Reshaping a nanobody against a Roseibium DUF1636 protein

The starting design is a nanobody that sits against a DUF1636 family protein from Roseibium, holding on mainly through its CDR3 loop. Every structure and binding outcome here comes from computation, and none from measurement.

Target, possibly one domain of the full protein: MPVYLHLCSTCDAGRSQEDLMLMQRTFAQARLPRPVTVLTQPCMNVCSEPVTLSLQGQGLATCIFSGVQVEKDIDDLVATVRCWVEAPAGWIDNALACGRLRFCLKARVPALPEAR

Starting nanobody: QVQLQESGGGLVQAGGSLRLSCAASGNISSLDAVGWYRQAPGKERELVASIFSDGGTIYADSVKGRFTISRDNAKNTVYLQMNSLKPEDTAVYYCAAIDLSLSSGFVRDDSDYNYWGQGTQVTVSS

Predicted complex (target, then binder):
Amino acid sequence: MPVYLHLCSTCDAGRSQEDLMLMQRTFAQARLPRPVTVLTQPCMNVCSEPVTLSLQGQGLATCIFSGVQVEKDIDDLVATVRCWVEAPAGWIDNALACGRLRFCLKARVPALPEAR
Amino acid sequence: QVQLQESGGGLVQAGGSLRLSCAASGNISSLDAVGWYRQAPGKERELVASIFSDGGTIYADSVKGRFTISRDNAKNTVYLQMNSLKPEDTAVYYCAAIDLSLSSGFVRDDSDYNYWGQGTQVTVSS
Repeated sequence: MPVYLHLCSTCDAGRSQEDLMLMQRTFAQARLPRPVTVLTQPCMNVCSEPVTLSLQGQGLATCIFSGVQVEKDIDDLVATVRCWVEAPAGWIDNALACGRLRFCLKARVPALPEAR
Repeated sequence: QVQLQESGGGLVQAGGSLRLSCAASGNISSLDAVGWYRQAPGKERELVASIFSDGGTIYADSVKGRFTISRDNAKNTVYLQMNSLKPEDTAVYYCAAIDLSLSSGFVRDDSDYNYWGQGTQVTVSS
């Protein structure tokens, strides 16, 4: 099952297209346990600290990060997504590998309960 | 263990400038972030600016364009240049720092900062 990285399309830090392409290339080669699809989406109401992105996947907590500097933080972003897909239900308790993204988490919503 | 000491506070007229200094007793380059918080009487403490180990900076919306944070690793000191000061900038300003190796979670708020200075008063008169 793929997971989704949503880059905010209305957070115009002047490099949104370059950021998208960098993320798509990087995650295509990152060898993560699940396929990652990088998309854009409109405003997530956290545009005061660009760049904003969200992590969303079935069975995983939904996370919103802001203040991400995509080019500078790309390695920490890969590490964060790895931690996220590997954490139980996508809830990262141990964020040591996340580096600068440890300053960027704005919101987290637990994964939906599984149907019995 | 890092100790932080602020200096440079004082009384200034609106429109004026001040430069705050935060001197560290330990190696400031080993800290993941160093920043400034301020607290006005009767208000909650708020982030003013932070500088990260990679040189990146963030600022509160209320100070963007007027305040500049910088770091001098050789002097083991972080500075806050405050220009175009307003009476609402009146507060005690605290230097604070975080060493992420001392915890494993995400940084949520000022409670996650490991080291704090004693504070320096900034008063802006109209």

Numbering runs sequentially along each chain. The nanobody's D32, A33, F52, I98, L100 and V107 surround the target's F103. CDR3 hydrogen-bonds to target R102 and lays F106 into a largely hydrophobic patch that includes target F65, I92, L101 and L105. Each candidate makes swaps in the parent, the best design so far, and is compared with it.

The first candidate, A33D+I98L, changes CDR1 and CDR3 residues that rest against target F103. Predicted affinity falls sharply, and no reliable pose emerges. A charge beside an aromatic ring is a plausible cause, though leucine's different shape may also matter.

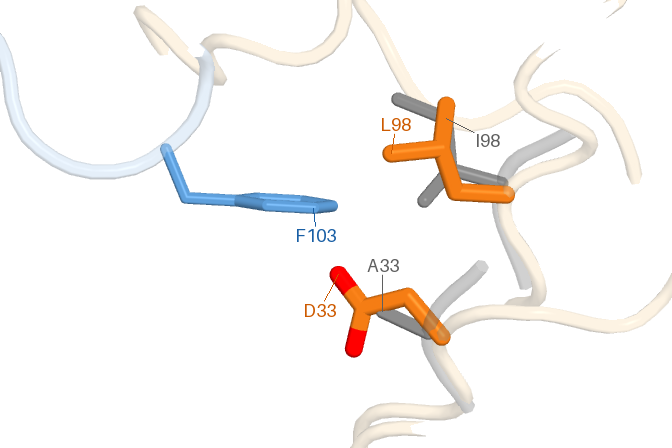
A33D+I98L laid onto the parent's pose by target F103, with old side chains gray, new ones orange and target residues blue. In every panel, a dashed line is a polar contact in that particular model; the text follows the consensus of the predictions, so the two can differ.

F52W enlarges the CDR2 ring that touches target F103. Predicted affinity falls. The model cannot place this nanobody with confidence, perhaps because tryptophan is too bulky here.

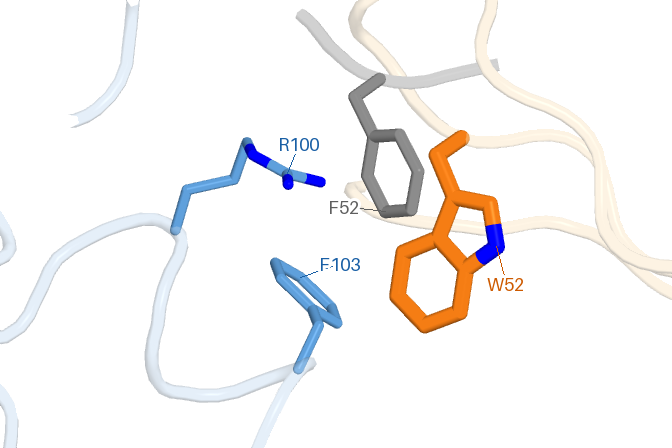
F52W with target R100 and F103.

L100H replaces a CDR3 leucine that lies against target R102 and F103 and bonds to R102 through its backbone. Predicted affinity holds steady, so the parent stays. Histidine touches target L96 instead. Nanobody D32 gains a salt bridge to target R102 while nanobody S103 loses a hydrogen bond to it, and such trades may cancel.

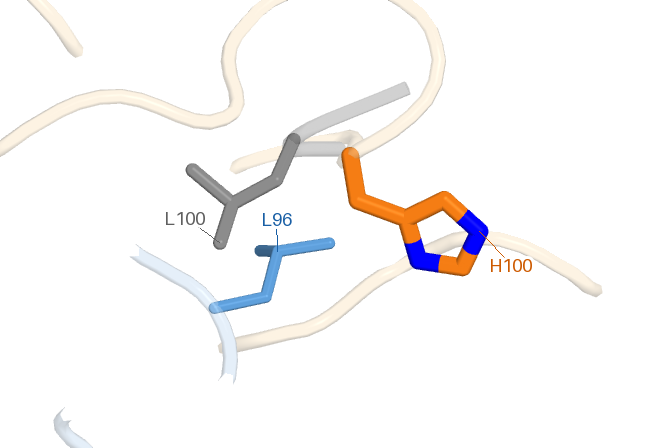
L100H with target L96, the old binder laid onto the new pose.

S103V+V107T alters CDR3 residues that hydrogen-bond to target R102, with the valine also touching target F103. The result is a steep fall in predicted affinity, with no dependable pose. Losing the serine's hydroxyl or making the valine's site polar could each be responsible.

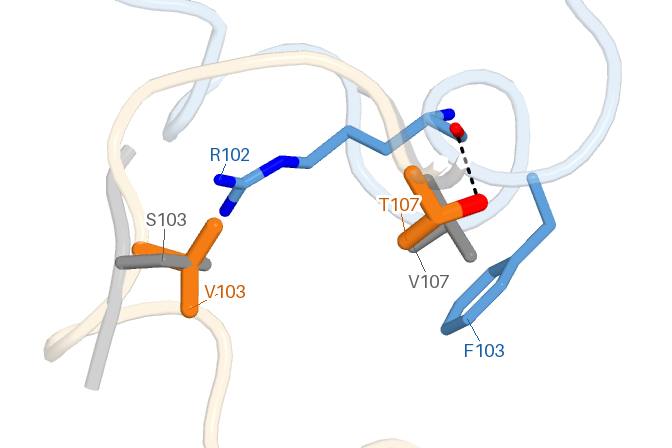
S103V+V107T with target R102 and F103.

S103R changes only that serine, the partner of target R102. Predicted affinity falls, and the pose is uncertain. A long, positive side chain probably sits poorly beside another arginine.

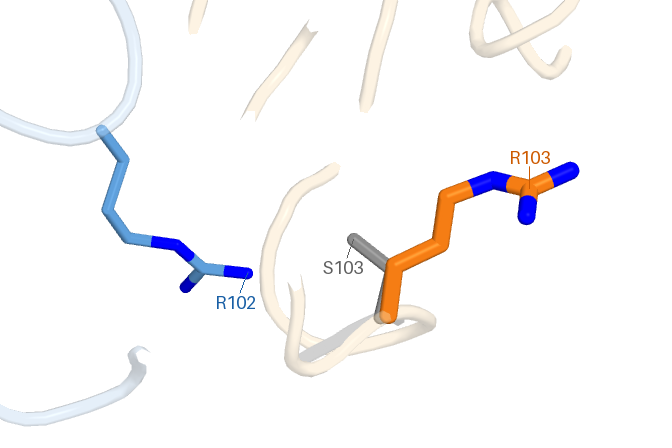
S103R with target R102.

L100F+S104K pairs the leucine on target R102 and F103 with a serine that touches target N94 and L96 and bonds backbone to backbone with A95. There is no real change in predicted affinity. Lysine keeps the serine's contacts, while phenylalanine turns to target L96, much as histidine did. Neither swap is kept.

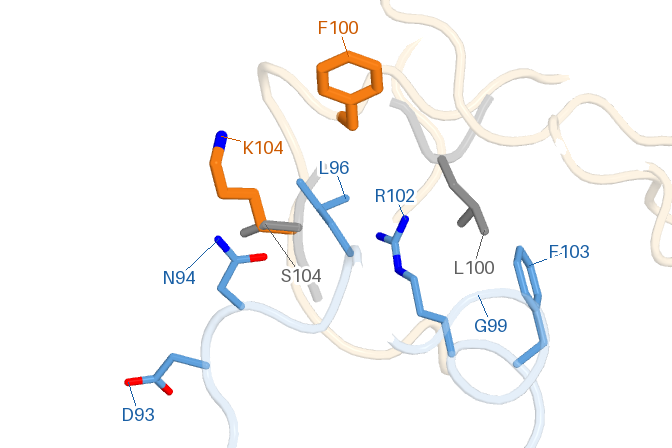
L100F+S104K with target D93, N94, L96, G99, R102 and F103.

F52W+S104Q revisits the ring on target F103 and the serine beside target N94 and L96. Predicted affinity falls a long way, leaving no trustworthy pose. Tryptophan alone cost less, which suggests that glutamine adds a penalty in this pairing.

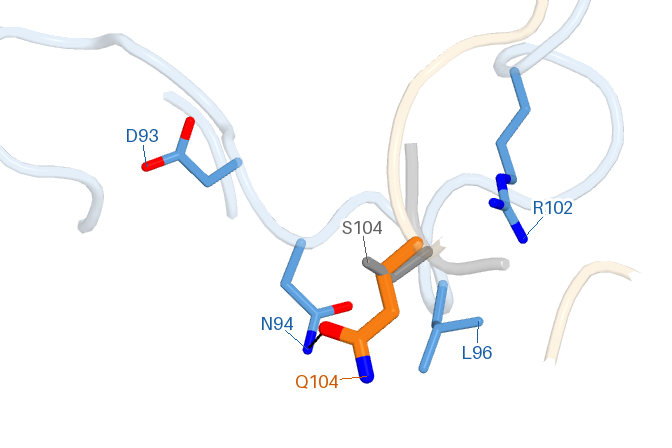
S104Q with target D93, N94, L96 and R102.

S103T adds a methyl group to the serine bonded to target R102. Predicted affinity is about level, and the parent stands. Threonine makes the same hydrogen bonds, so a small side chain with a hydroxyl seems to suffice.

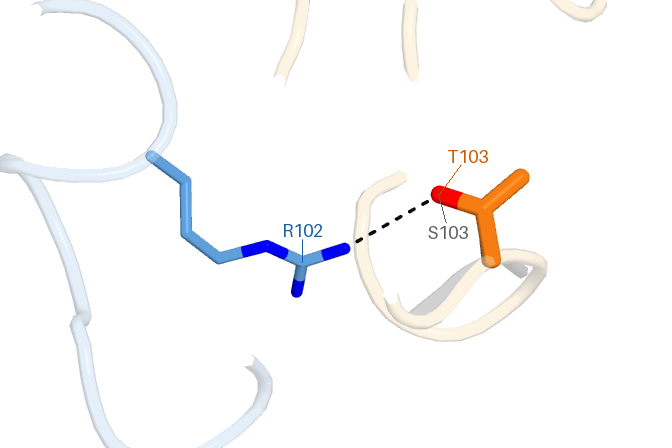
S103T with target R102.

S104L+V107W changes the serine by target N94 and L96 and the valine on target R102 and F103. Predicted affinity falls heavily, and no clear pose forms. The added bulk may disrupt the backbone hydrogen bonds at either position.

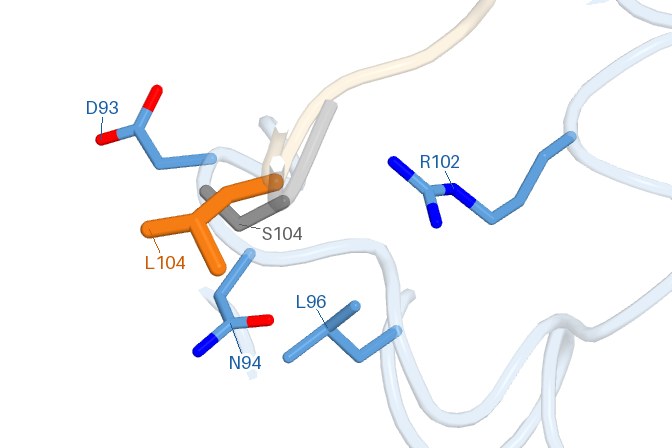
S104L with target D93, N94, L96 and R102.

G56S+S104G gives a side chain to a CDR2 glycine with no lasting target contact and removes the one by target N94 and L96. Predicted affinity falls, again without a settled pose. Glycine may loosen CDR3, but the swaps cannot be judged separately.

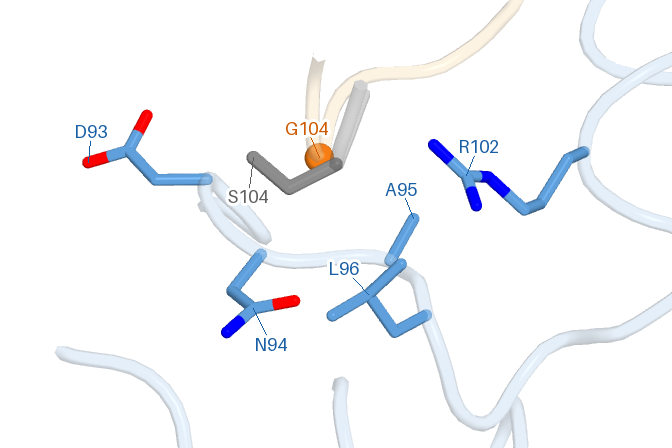
S104G with target D93, N94, A95, L96 and R102.

With S104F, the serine beside target N94 and L96 becomes aromatic. Predicted affinity falls. Phenylalanine keeps those contacts and the bond to target A95, but nanobody S103 loses a hydrogen bond to target R102. That loss also occurred in candidates that held level, so it is an incomplete explanation.

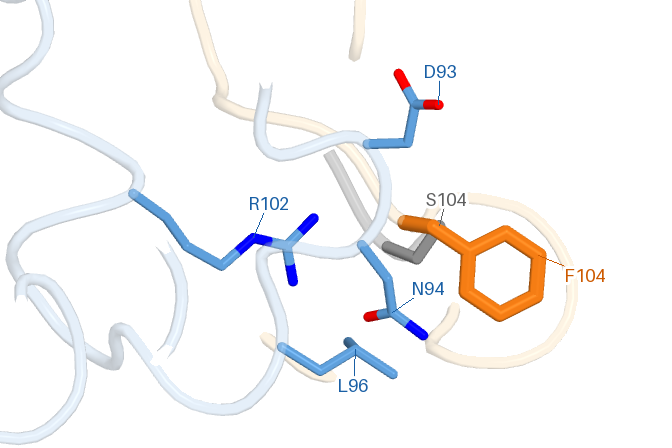
S104F with target D93, N94, L96 and R102.

F52Y+G56D changes the ring on target F103 and the CDR2 glycine that lacks a steady partner. Predicted affinity rises, making this the new parent. Tyrosine stays on target F103, while aspartate hydrogen-bonds to target Q69 and forms a salt bridge with K72. Those new polar contacts are the likeliest reason, though tyrosine may contribute.

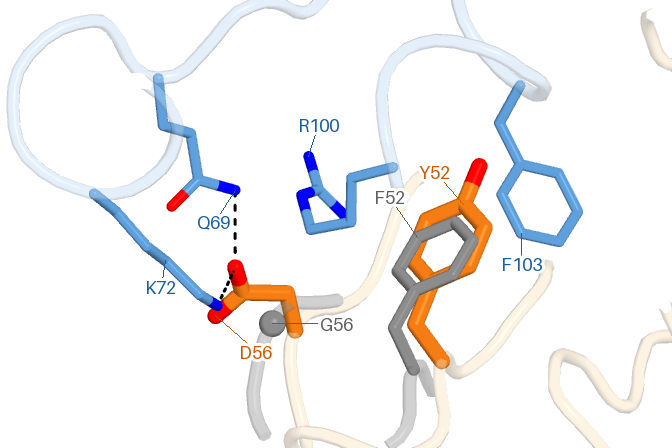
F52Y+G56D with target Q69, K72, R100 and F103.

I58R+S104N replaces a CDR2 isoleucine that makes no consistent contact and the serine by target N94, A95 and L96. Predicted affinity rises, and both swaps carry forward. Asparagine preserves the serine's contacts, arginine lands near the like charges of target R100 and K106, and nanobody D56 loses its bridge to target K72. These contacts do not explain the gain.

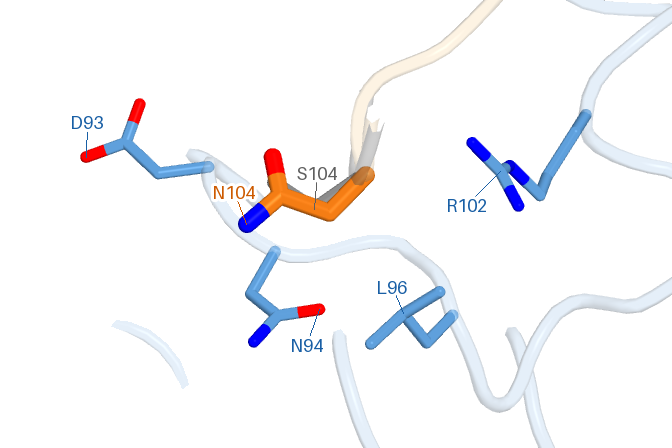
S104N with target D93, N94, L96 and R102.

D56G+S103Q removes the aspartate, which in this parent pairs with target Q69 and R100, and lengthens the serine whose backbone bonds to target R102. A large fall in predicted affinity follows. Glutamine keeps the backbone bond, but glycine holds nothing. The missing salt bridge probably matters, although glutamine may share the blame.

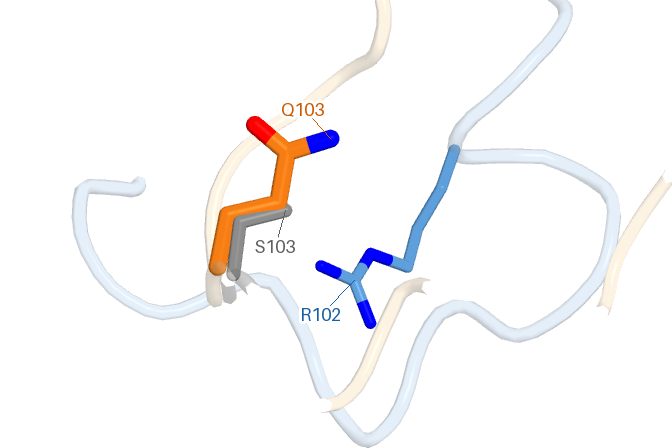
S103Q with target R102.

D54L+R108V replaces a CDR2 aspartate salt-bridged to target K72 and a CDR3 arginine with no regular target contact. Predicted affinity rises, and this becomes the parent. Leucine lies against target K72 and R100, whose long carbon stems can suit a hydrophobic partner. Valine makes no steady contact, but nanobody R58 is no longer close to target R100, so reduced repulsion may also help.

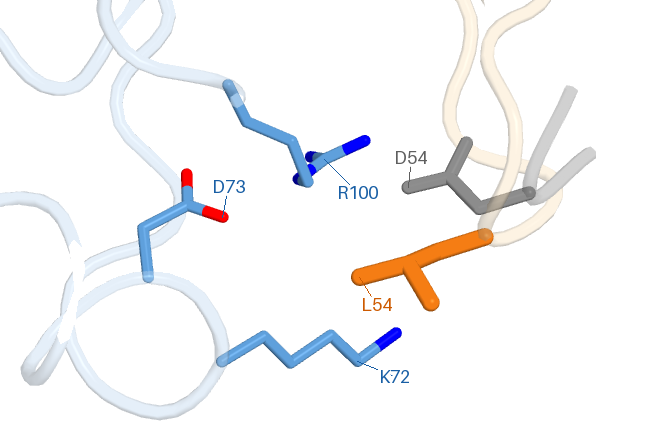
D54L with target K72, D73 and R100.

I98V trims one carbon from a CDR3 residue on target F103. Predicted affinity rises, and the swap is kept. Valine touches the same ring, so the contacts offer no explanation, though the smaller side chain may fit more comfortably.

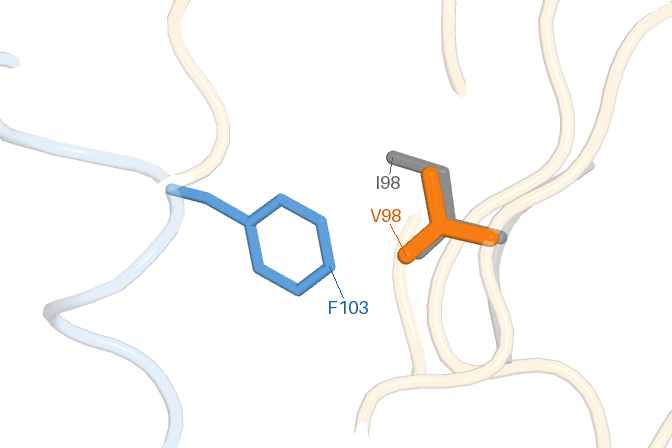
I98V with target F103.

L54Q+Y59N changes the leucine on target K72 and R100 and a CDR2 tyrosine that grazes target E49. Predicted affinity falls sharply. Asparagine still brushes E49, but glutamine loses the leucine's contacts, and nanobody S53 loses its hydrogen bond to target R100. This points toward the leucine's packing, without isolating it.

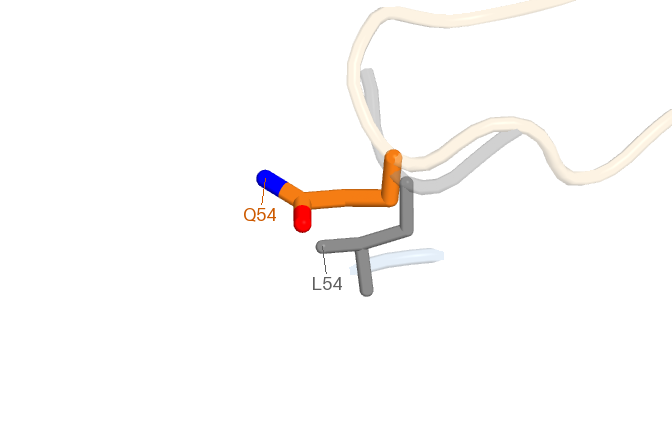
L54Q, the old binder laid onto the new pose, with no target residue near enough to draw.

S103A+G105I alters a serine and a glycine in CDR3 that both hydrogen-bond to target R102. Predicted affinity falls far below the parent's. Alanine has no stable contact, isoleucine only skims target A95 and R102, and CDR2 loses contacts with target K72 and R100. The loop may need the hydroxyl, glycine's compactness, or both.

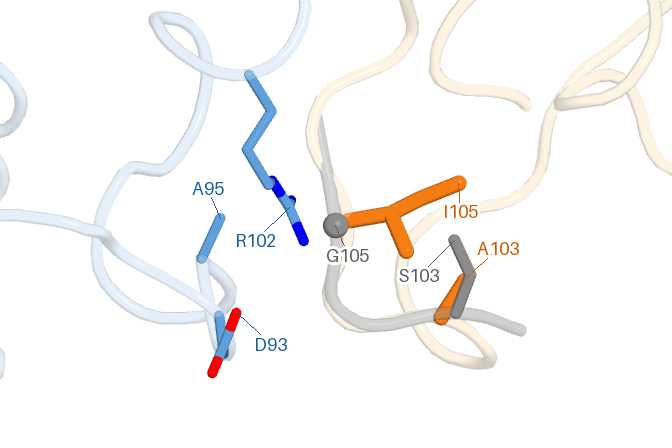
S103A+G105I with target D93, A95 and R102.

The best design overall is the parent left by I98V, carrying F52Y+D54L+G56D+I58R+I98V+S104N+R108V. Its predicted affinity is far above the start's, and its interface is modelled with confidence. In this model, nanobody R58 touches target E49 and hydrogen-bonds to the backbone of target F103, while framework K64 bonds to the backbone of target S48.

Final nanobody: QVQLQESGGGLVQAGGSLRLSCAASGNISSLDAVGWYRQAPGKERELVASIYSLGDTRYADSVKGRFTISRDNAKNTVYLQMNSLKPEDTAVYYCAAVDLSLSNGFVVDDSDYNYWGQGTQVTVSS

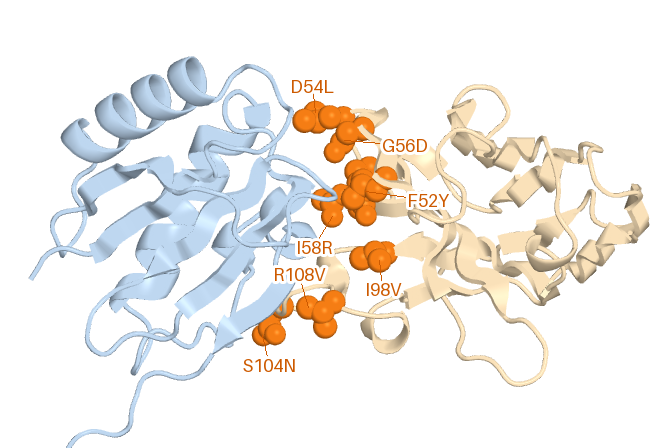
The final complex, with the target pale blue, the nanobody pale orange and side chains changed from the start as orange spheres.

The predictions favor a close, mostly hydrophobic collar around target F103: alanine at nanobody position 33, phenylalanine or tyrosine at 52, and valine at 98 and 107. Along target R102, they favor serine or threonine at nanobody 103 and keeping glycine at 105, with position 100 more forgiving. Nanobody 104 bonds to target A95 through its backbone and does well with serine or asparagine. Nanobody F106 fills the hydrophobic patch, though no swap tests it. Facing target Q69, K72 and R100, the favored CDR2 combines leucine at 54 with aspartate at 56, alongside arginine at 58.

The swaps to avoid in the nanobody, by these predictions, are tryptophan at 52, arginine at 103 and phenylalanine at 104. Charge at 33, bulk at 105 or 107, and loss of the hydroxyl at 103 also look unfavorable, although that evidence comes only from paired swaps.